The target is 24727_t:CDS:1 from Dentiscutata erythropus.

Target sequence: MGFESGTPGLVKDLLNRAEFLMGNSICVLYSKRLEKVQRVFVNFAHWVGLHPYPASNELLAAFLAWLELSKRVAEMPTCLTAIARGHKVRGLVDSTKGSQIRLIVEEST

Starting binder sequence: MLKEIYEQLKQIYEDVKYAKESGIPMSAELVDDIIKGLEKYTDNEEIKKELRELLGLEIKEKVKRLLKLFEEILEEIKKKVEENQ

Folding the sequences together gives this model.
């Protein structure tokens, strides 16, 4: 009766829930990926003695230069996405939008 | 449960949109992971086919089309959330 008519949608919802709980969902994997690169940035900021949030243009430029010197240029876009998200969730003006930062990324990629 | 999934997917959508509008490129690997992960959240076979076709495109075109398909998927889920309330 109602069991069979509702079963495909309910089963899909349950399978999506199970996948989420197992950590395989894109939602969880995306968050973990951004958290990892955000920690790299925060650790760098503390190492150079500057606040990570709000990130100054000087901090961002230094971080991008450090990625370049470390042969990690391919990580620049993901790192900047994570830094931008860090500002957004804190209600801060997002310094990654600055024209100097965009030029560094364009010159390096 | 469906509403929670909607809100989490919407957050990813807004991050992709924000990166595109700000001129901050996303890595191709991350974009591809998002494309592959979205397929399970729609029953529309045309959208699934379009998602698979994105994987071979250049990054700027890939992101542009991804945002359009993501919006369609989010609207489908939103309607289901509203129907279940």
């Amino acid at each position: 009766m109602g069991f069979e008519s509702g079963t495909p949608g309910l089963v899909k919802d349950l399978l999506n829930r199970a996948e989420f709980l197992m950590g395989n969902s894109i939602c969880v994997l995306y968050s973990k990926r951004l958290e990892k690169v955000q920690r790299v940035f925060v650790n760098f900021a503390h190492w150079v003695g500057l606040h990570p949030y709000p990130a100054s243009n000087e901090l961002l430029a230094a971080f991008l230069a450090w990625l370049e010197l470390s042969k990690r240029v391919a990580e620049m876009p993901t790192c900047l996405t994570a830094i931008a998200r860090g500002h957004k969730v804190r209600g801060l003006v997002d310094s990654t939008k600055g024209s100097q930062i965009r030029l560094i990324v364009e010159e390096s990629t | 449960m469906l509403k929670e999934i909607y809100e989490q997917l919407k957050q990813i959508y807004e991050d992709v949109k924000y990166a595109k509008e700000s001129g901050i490129p996303m890595s191709a690997e991350l974009v591809d992971d998002i494309i592959k992960g979205l397929e399970k959240y729609t029953d529309n076979e045309e959208i699934k086919k379009e998602l698979r076709e994105l994987l071979g495109l250049e990054i700027k075109e890939k992101v542009k089309r991804l945002l359009k398909l993501f919006e369609e998927i989010l609207e489908e889920i939103k309607k289901k959330v509203e129907e279940n309330q």

All structures and changes in binding described here are computational predictions, and none has been confirmed by measurement.

## Mutant 1: E14S, D15E, L30Q, D43E

Set against the starting design, these four edits lose out in predicted binding. The mutant cannot be placed reliably on the target, so only the old contacts can be read. In the binder's first helix, E14 forms a salt bridge with target K88, while D15 pairs with target R85 and hydrogen-bonds to Y30. L30, in the second helix, rests against target Y30 and R33, and loop residue D43 has no lasting partner. Removing a charge, lengthening an acid and making a hydrophobic contact polar could each do harm, but their effects cannot be separated. The start remains the working design.

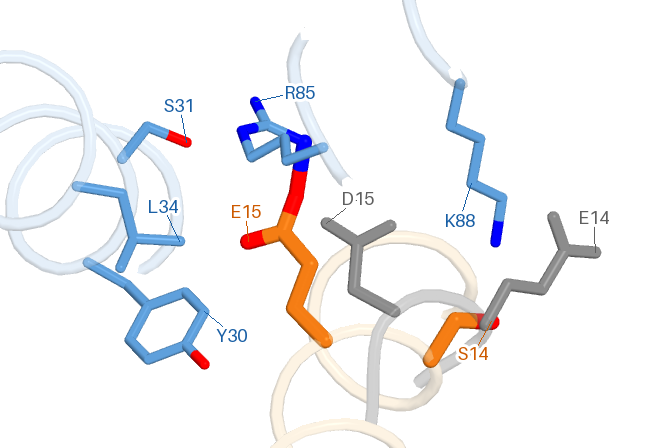
Binder edits D15E and E14S near target Y30, R85 and K88, with old side chains gray, new ones orange and target residues blue. The close-ups each come from a single predicted structure, whose polar contacts are dashed; some don't hold up in repeat predictions, and the text doesn't count them.

## Mutant 2: A19N

With A19N, the binder is predicted to grip the target better. The alanine in the first helix makes no consistent contact, whereas asparagine hydrogen-bonds to target T81. Its amide reaches farther than a methyl group and suits a threonine hydroxyl, which probably explains the gain. A19N enters the working design.

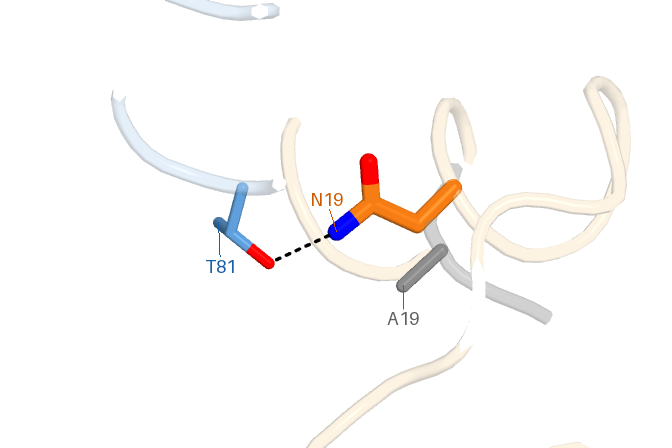
Binder edit A19N beside target T81.

## Mutant 3: Q11N

If Q11N is made, the binder is expected to bind equally well. In the first helix of the working design, Q11 only grazes target R85, and the shorter asparagine does the same. Amide length seems to matter little for so marginal a contact. Q11 stays.

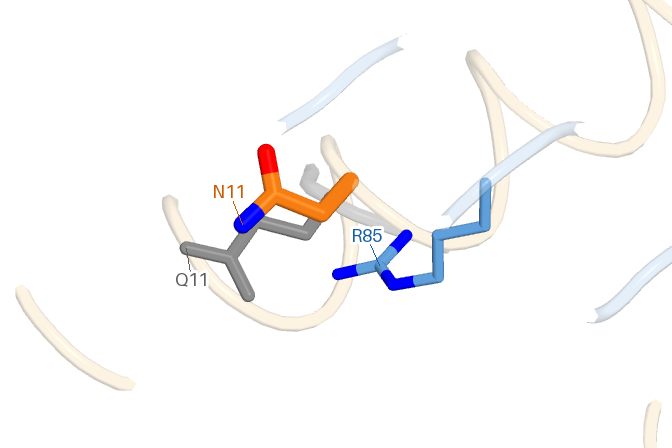
Binder edit Q11N beside target R85.

## Mutant 4: Y18N

Y18N lowers predicted affinity relative to the working design. The tyrosine, in the first helix, lies against target D94 and hydrogen-bonds to it. Asparagine loses both interactions and merely brushes target K88 and K97. It appears too short to replace the tyrosine, and it has no charge to attract the lysines. Y18 stays.

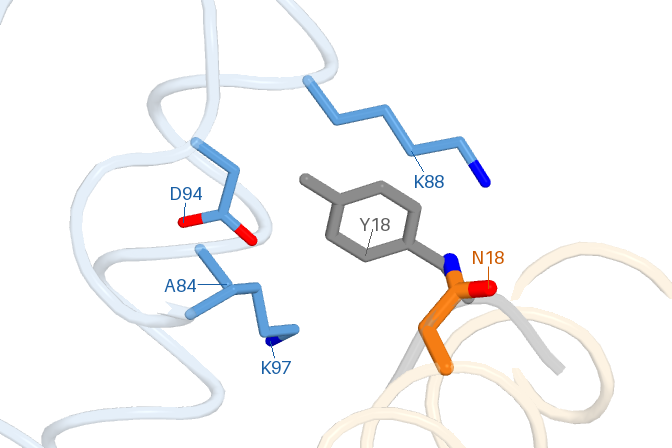
Binder edit Y18N among target A84, K88, D94 and K97.

## Mutant 5: S22A

Between S22A and the working design, predicted binding favors the working design. S22, late in the first helix, sits against target K97 and hydrogen-bonds through its backbone to target R102. Alanine keeps the first contact and loses the second. Since alanine has the same backbone atoms, the cause may be a small local shift. The edit is dropped.

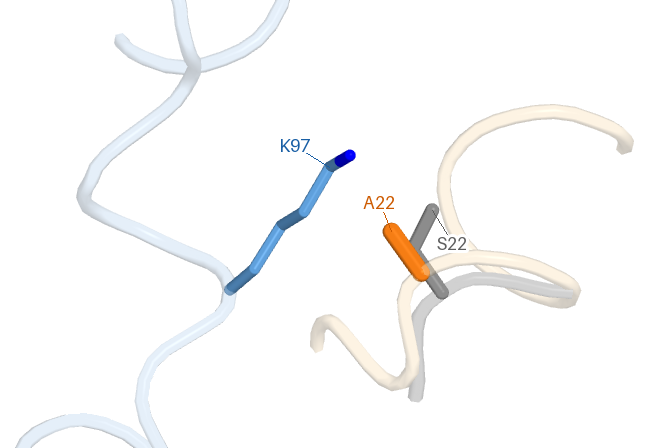
Binder edit S22A beside target K97.

## Mutant 6: L2Y, Y41E, N44R, E76N

With these four edits, the binder's predicted grip is far worse. No dependable bound arrangement emerges. Of the original residues, only loop residue Y41 reaches the target, lightly, at S25 and I26. L2 in the first helix, N44 in a loop and E76 in the fourth helix have no regular partners there. A charge beside the target's isoleucine could be unfavorable, or the binder's fold could be disturbed, but the old contacts do not account for so large a loss. None of the edits is kept.

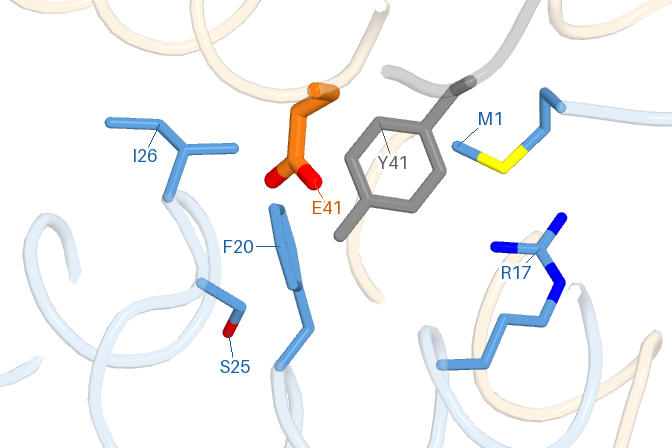
Binder edit Y41E, laid onto the earlier design's pose, with target R17, F20, S25 and I26.

## Mutant 7: D43E

If D43E is made, predicted binding stays about the same. The loop aspartate has no stable partner, while the longer glutamate forms a salt bridge with target K12. Binder M1 also gains contact with target R17, but binder K80 comes close to target K12. That repulsion may offset the new attractions. D43 stays.

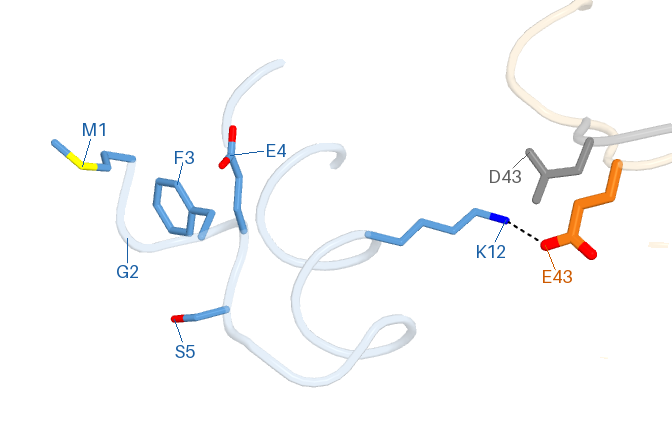
Binder edit D43E near target K12 and residues M1 to S5.

## Mutant 8: L9V, I34A, Y41H, D43E

Predicted affinity diminishes with this set of edits. In the binder's first helix, L9 rests on target C27, but valine only skims I26. In the second, I34 covers target I26 and Y30, and alanine keeps only Y30. H41 settles against target N24 and I26, more closely engaged than the tyrosine, and E43 finds no partner.

The binder also shifts. Its E29 gains a salt bridge with target R33 and its L30 meets target L34 and T81, but its D15 loses hold of target Y30. Shrinking two hydrophobic side chains plausibly loosens the fit, though neither edit is tested alone. The working design is unchanged.

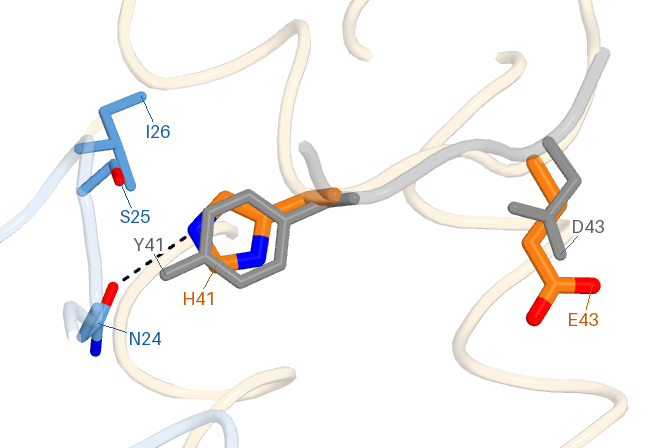
Binder edits Y41H and D43E with target N24, S25 and I26, the old binder laid onto the new pose.

## Mutant 9: Q11N, Y18D, S22W, D43E

Against the working design, this mutant has the advantage in predicted binding. Binder N11 now lies against target R85 and hydrogen-bonds to it through the backbone. D18 trades the tyrosine's contacts with target D94 for a salt bridge with K88, which the neutral asparagine of mutant 4 cannot form. W22 keeps the serine's contact with target K97 and its backbone bond to R102, while offering a much larger surface. In the loop, E43 just reaches target K12.

Q11N and D43E are each neutral alone, which points toward Y18D, S22W or the combination without singling out an edit. All four enter the working design.

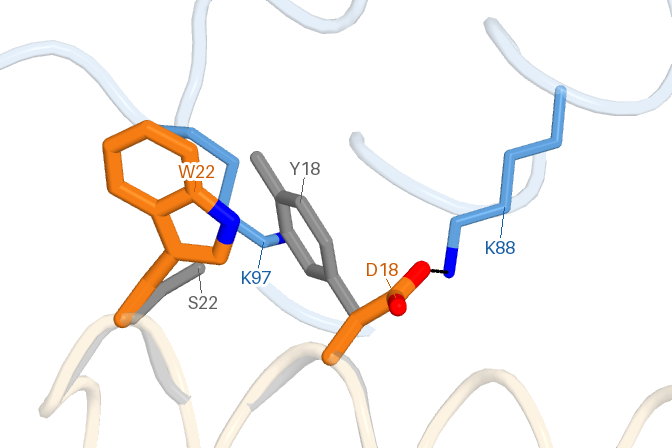
Binder edits S22W and Y18D with target K88 and K97, the old binder laid onto the new pose.

## Mutant 10: L2K, W22S, M26E, L30A

With these edits, the binder is modelled to hold the target far less well. Binder position 2 stays clear of the target, and S22 keeps the same partners as the tryptophan, K97 and R102. In the loop between the first two helices, M26 lightly touches target P77 and T81, while glutamate touches neither. A30 gives up the leucine's contact with target Y30 and scarcely reaches R33. Lost hydrophobic surface is a likely cause, though this mutant cannot show which loss matters most. The edits are discarded.

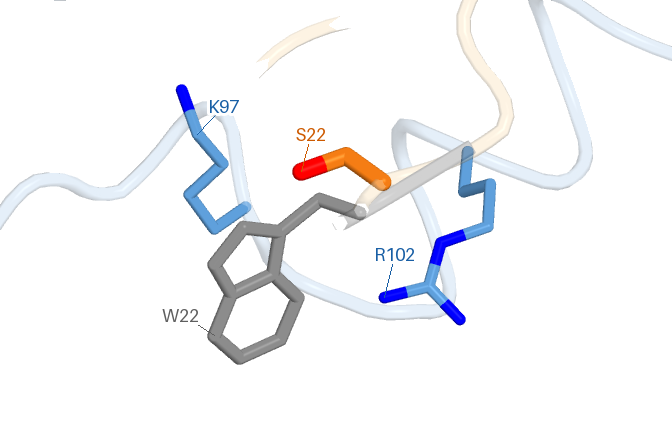
Binder edit W22S with target K97 and R102.

## Mutant 11: L30A

If L30A is made alone, the binder is expected to bind far worse. Leucine reaches from the second helix to target Y30 and R33, where it can cover the aromatic ring and the arginine's hydrocarbon stem. Alanine holds on to neither, probably leaving a gap. This edit could by itself account for much of the loss in mutant 10. L30 stays.

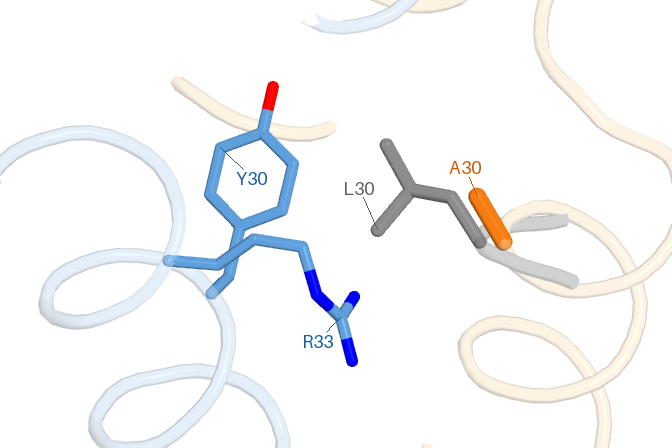
Binder edit L30A with target Y30 and R33.

## Mutant 12: E14D

With E14D, predicted affinity falls below that of the working design. Binder E14 sits at the edge of contact with target R85 and K88, and aspartate retains only a faint touch on R85. The charge is unchanged, so the shorter reach toward these basic residues is the likely cost. E14 stays.

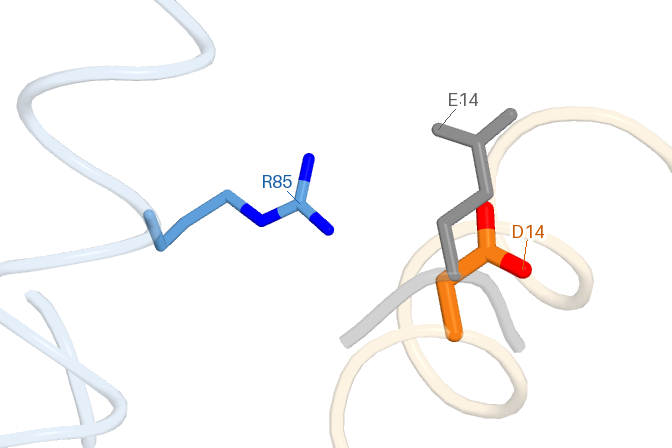
Binder edit E14D beside target R85.

## Mutant 13: Q8Y, W22E, I24N, E43W

Comparing this mutant with the working design, predicted binding strongly favors the working design. The mutant's position on the target is too uncertain to assign contacts. Before the edits, Q8 in the first helix lies against target F20 and C27, and W22 engages target K97 and R102. In the loops, I24 has no persistent contact and E43 grazes target K12. Crowding at position 8 or loss of the ring at 22 might contribute, but neither is isolated. Nothing is carried forward.

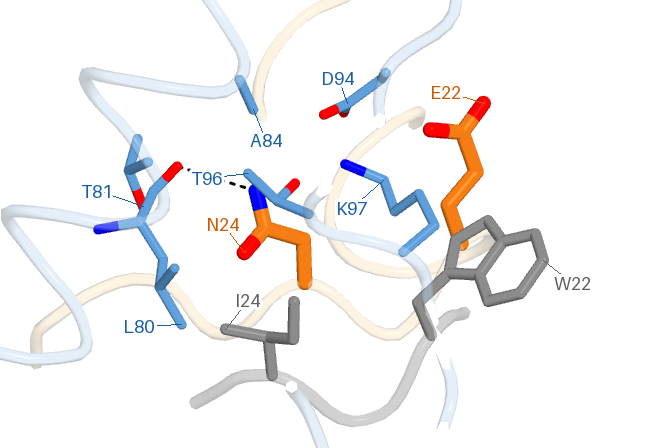
Binder edits W22E and I24N with target L80, T81, A84, D94, T96 and K97.

## Mutant 14: M26L

With M26L, the binder's computed grip is far worse. The loop methionine makes light contact with target P77 and T81, while leucine presses against T81 alone. These contacts do not explain so large a drop. One possibility is that the loop needs a flexible, unbranched hydrophobic side chain here. M26 stays.

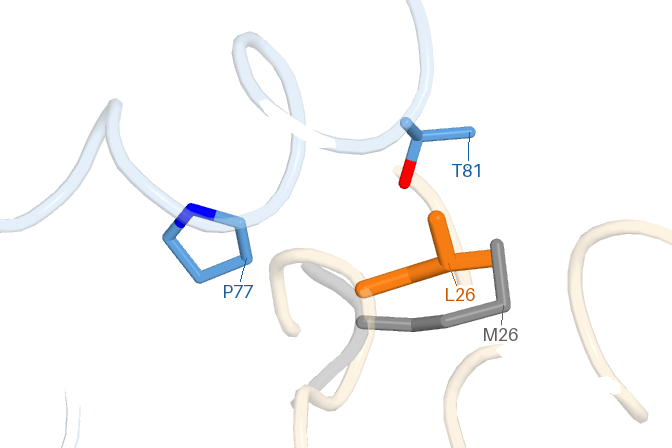
Binder edit M26L with target P77 and T81.

## Mutant 15: S27P

If S27P is made, the binder is predicted to bind better. The loop serine only brushes target P77 and T78, whereas proline sits against P77. Binder E14 also gains a salt bridge with target R85. Proline adds a nonpolar ring and restricts the backbone, so it may steady the loop in a shape that fits. S27P enters the working design.

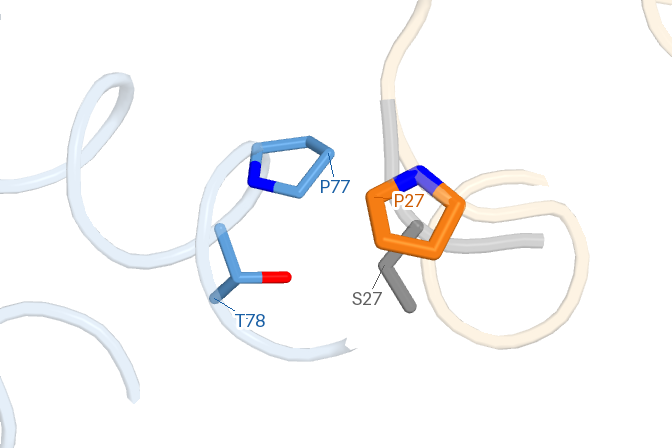
Binder edit S27P with target P77 and T78.

## Mutant 16: P25E

With P25E, predicted affinity is retained. Proline and glutamate at this loop position both have only glancing contact with target P77. Binder I24, M26 and P27 lose their contacts with target R102, Y30 and P77, respectively, and the contacts do not explain why this costs so little. P25 stays.

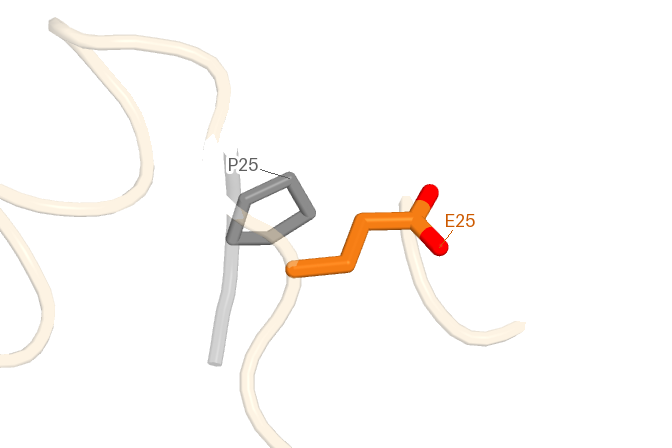
Binder edit P25E, with no target residue close enough to be drawn.

## The final design

The best design is mutant 15, which carries Q11N, Y18D, A19N, S22W, S27P and D43E. It is predicted to bind far better than the start, and its interface is modelled with confidence.

Final binder sequence: MLKEIYEQLKNIYEDVKDNKEWGIPMPAELVDDIIKGLEKYTENEEIKKELRELLGLEIKEKVKRLLKLFEEILEEIKKKVEENQ

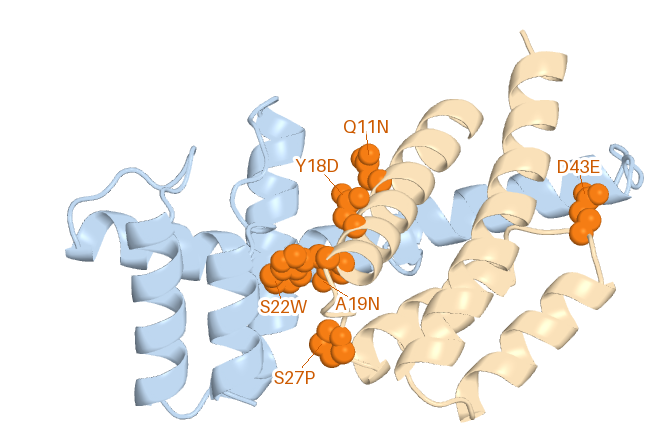
The whole final complex, with the target pale blue, the binder pale orange and side chains that differ from the start as orange spheres.

## What this target wants

The predictions favor hydrophobic cover over target I26, C27 and Y30. Binder L9, I12, M26, L30 and I34 supply it, with Q8 alongside. The evidence is clearest for leucine at 30 and methionine at 26, where L30A and M26L each cause a large predicted loss.

Facing target R85 and K88, they favor acids in the first helix. Binder E14 pairs with R85 and does better than aspartate, D15 pairs with both and hydrogen-bonds to target Y30, and D18 pairs with K88 despite lying near target D94. Small amides complete this face, with N19 bonding to target T81 and N11 to R85. Farther along the binder, D33 and K40 form salt bridges with target R33 and E19, though neither is tested.

Around the first loop, the favored design has a large aromatic at 22, where tryptophan meets target L80, K97, I101 and R102, although its benefit is never isolated. Binder I24 lies against target P77, R102 and V105, and proline at 27 against P77. Positions 25 and 43 tolerate the swaps tried singly.

The predictions argue against trimming the hydrophobic contacts, swapping M26 for leucine, shortening E14, or using asparagine at 18 or alanine at 22. An added salt bridge at the periphery, as at position 43, need not improve predicted binding.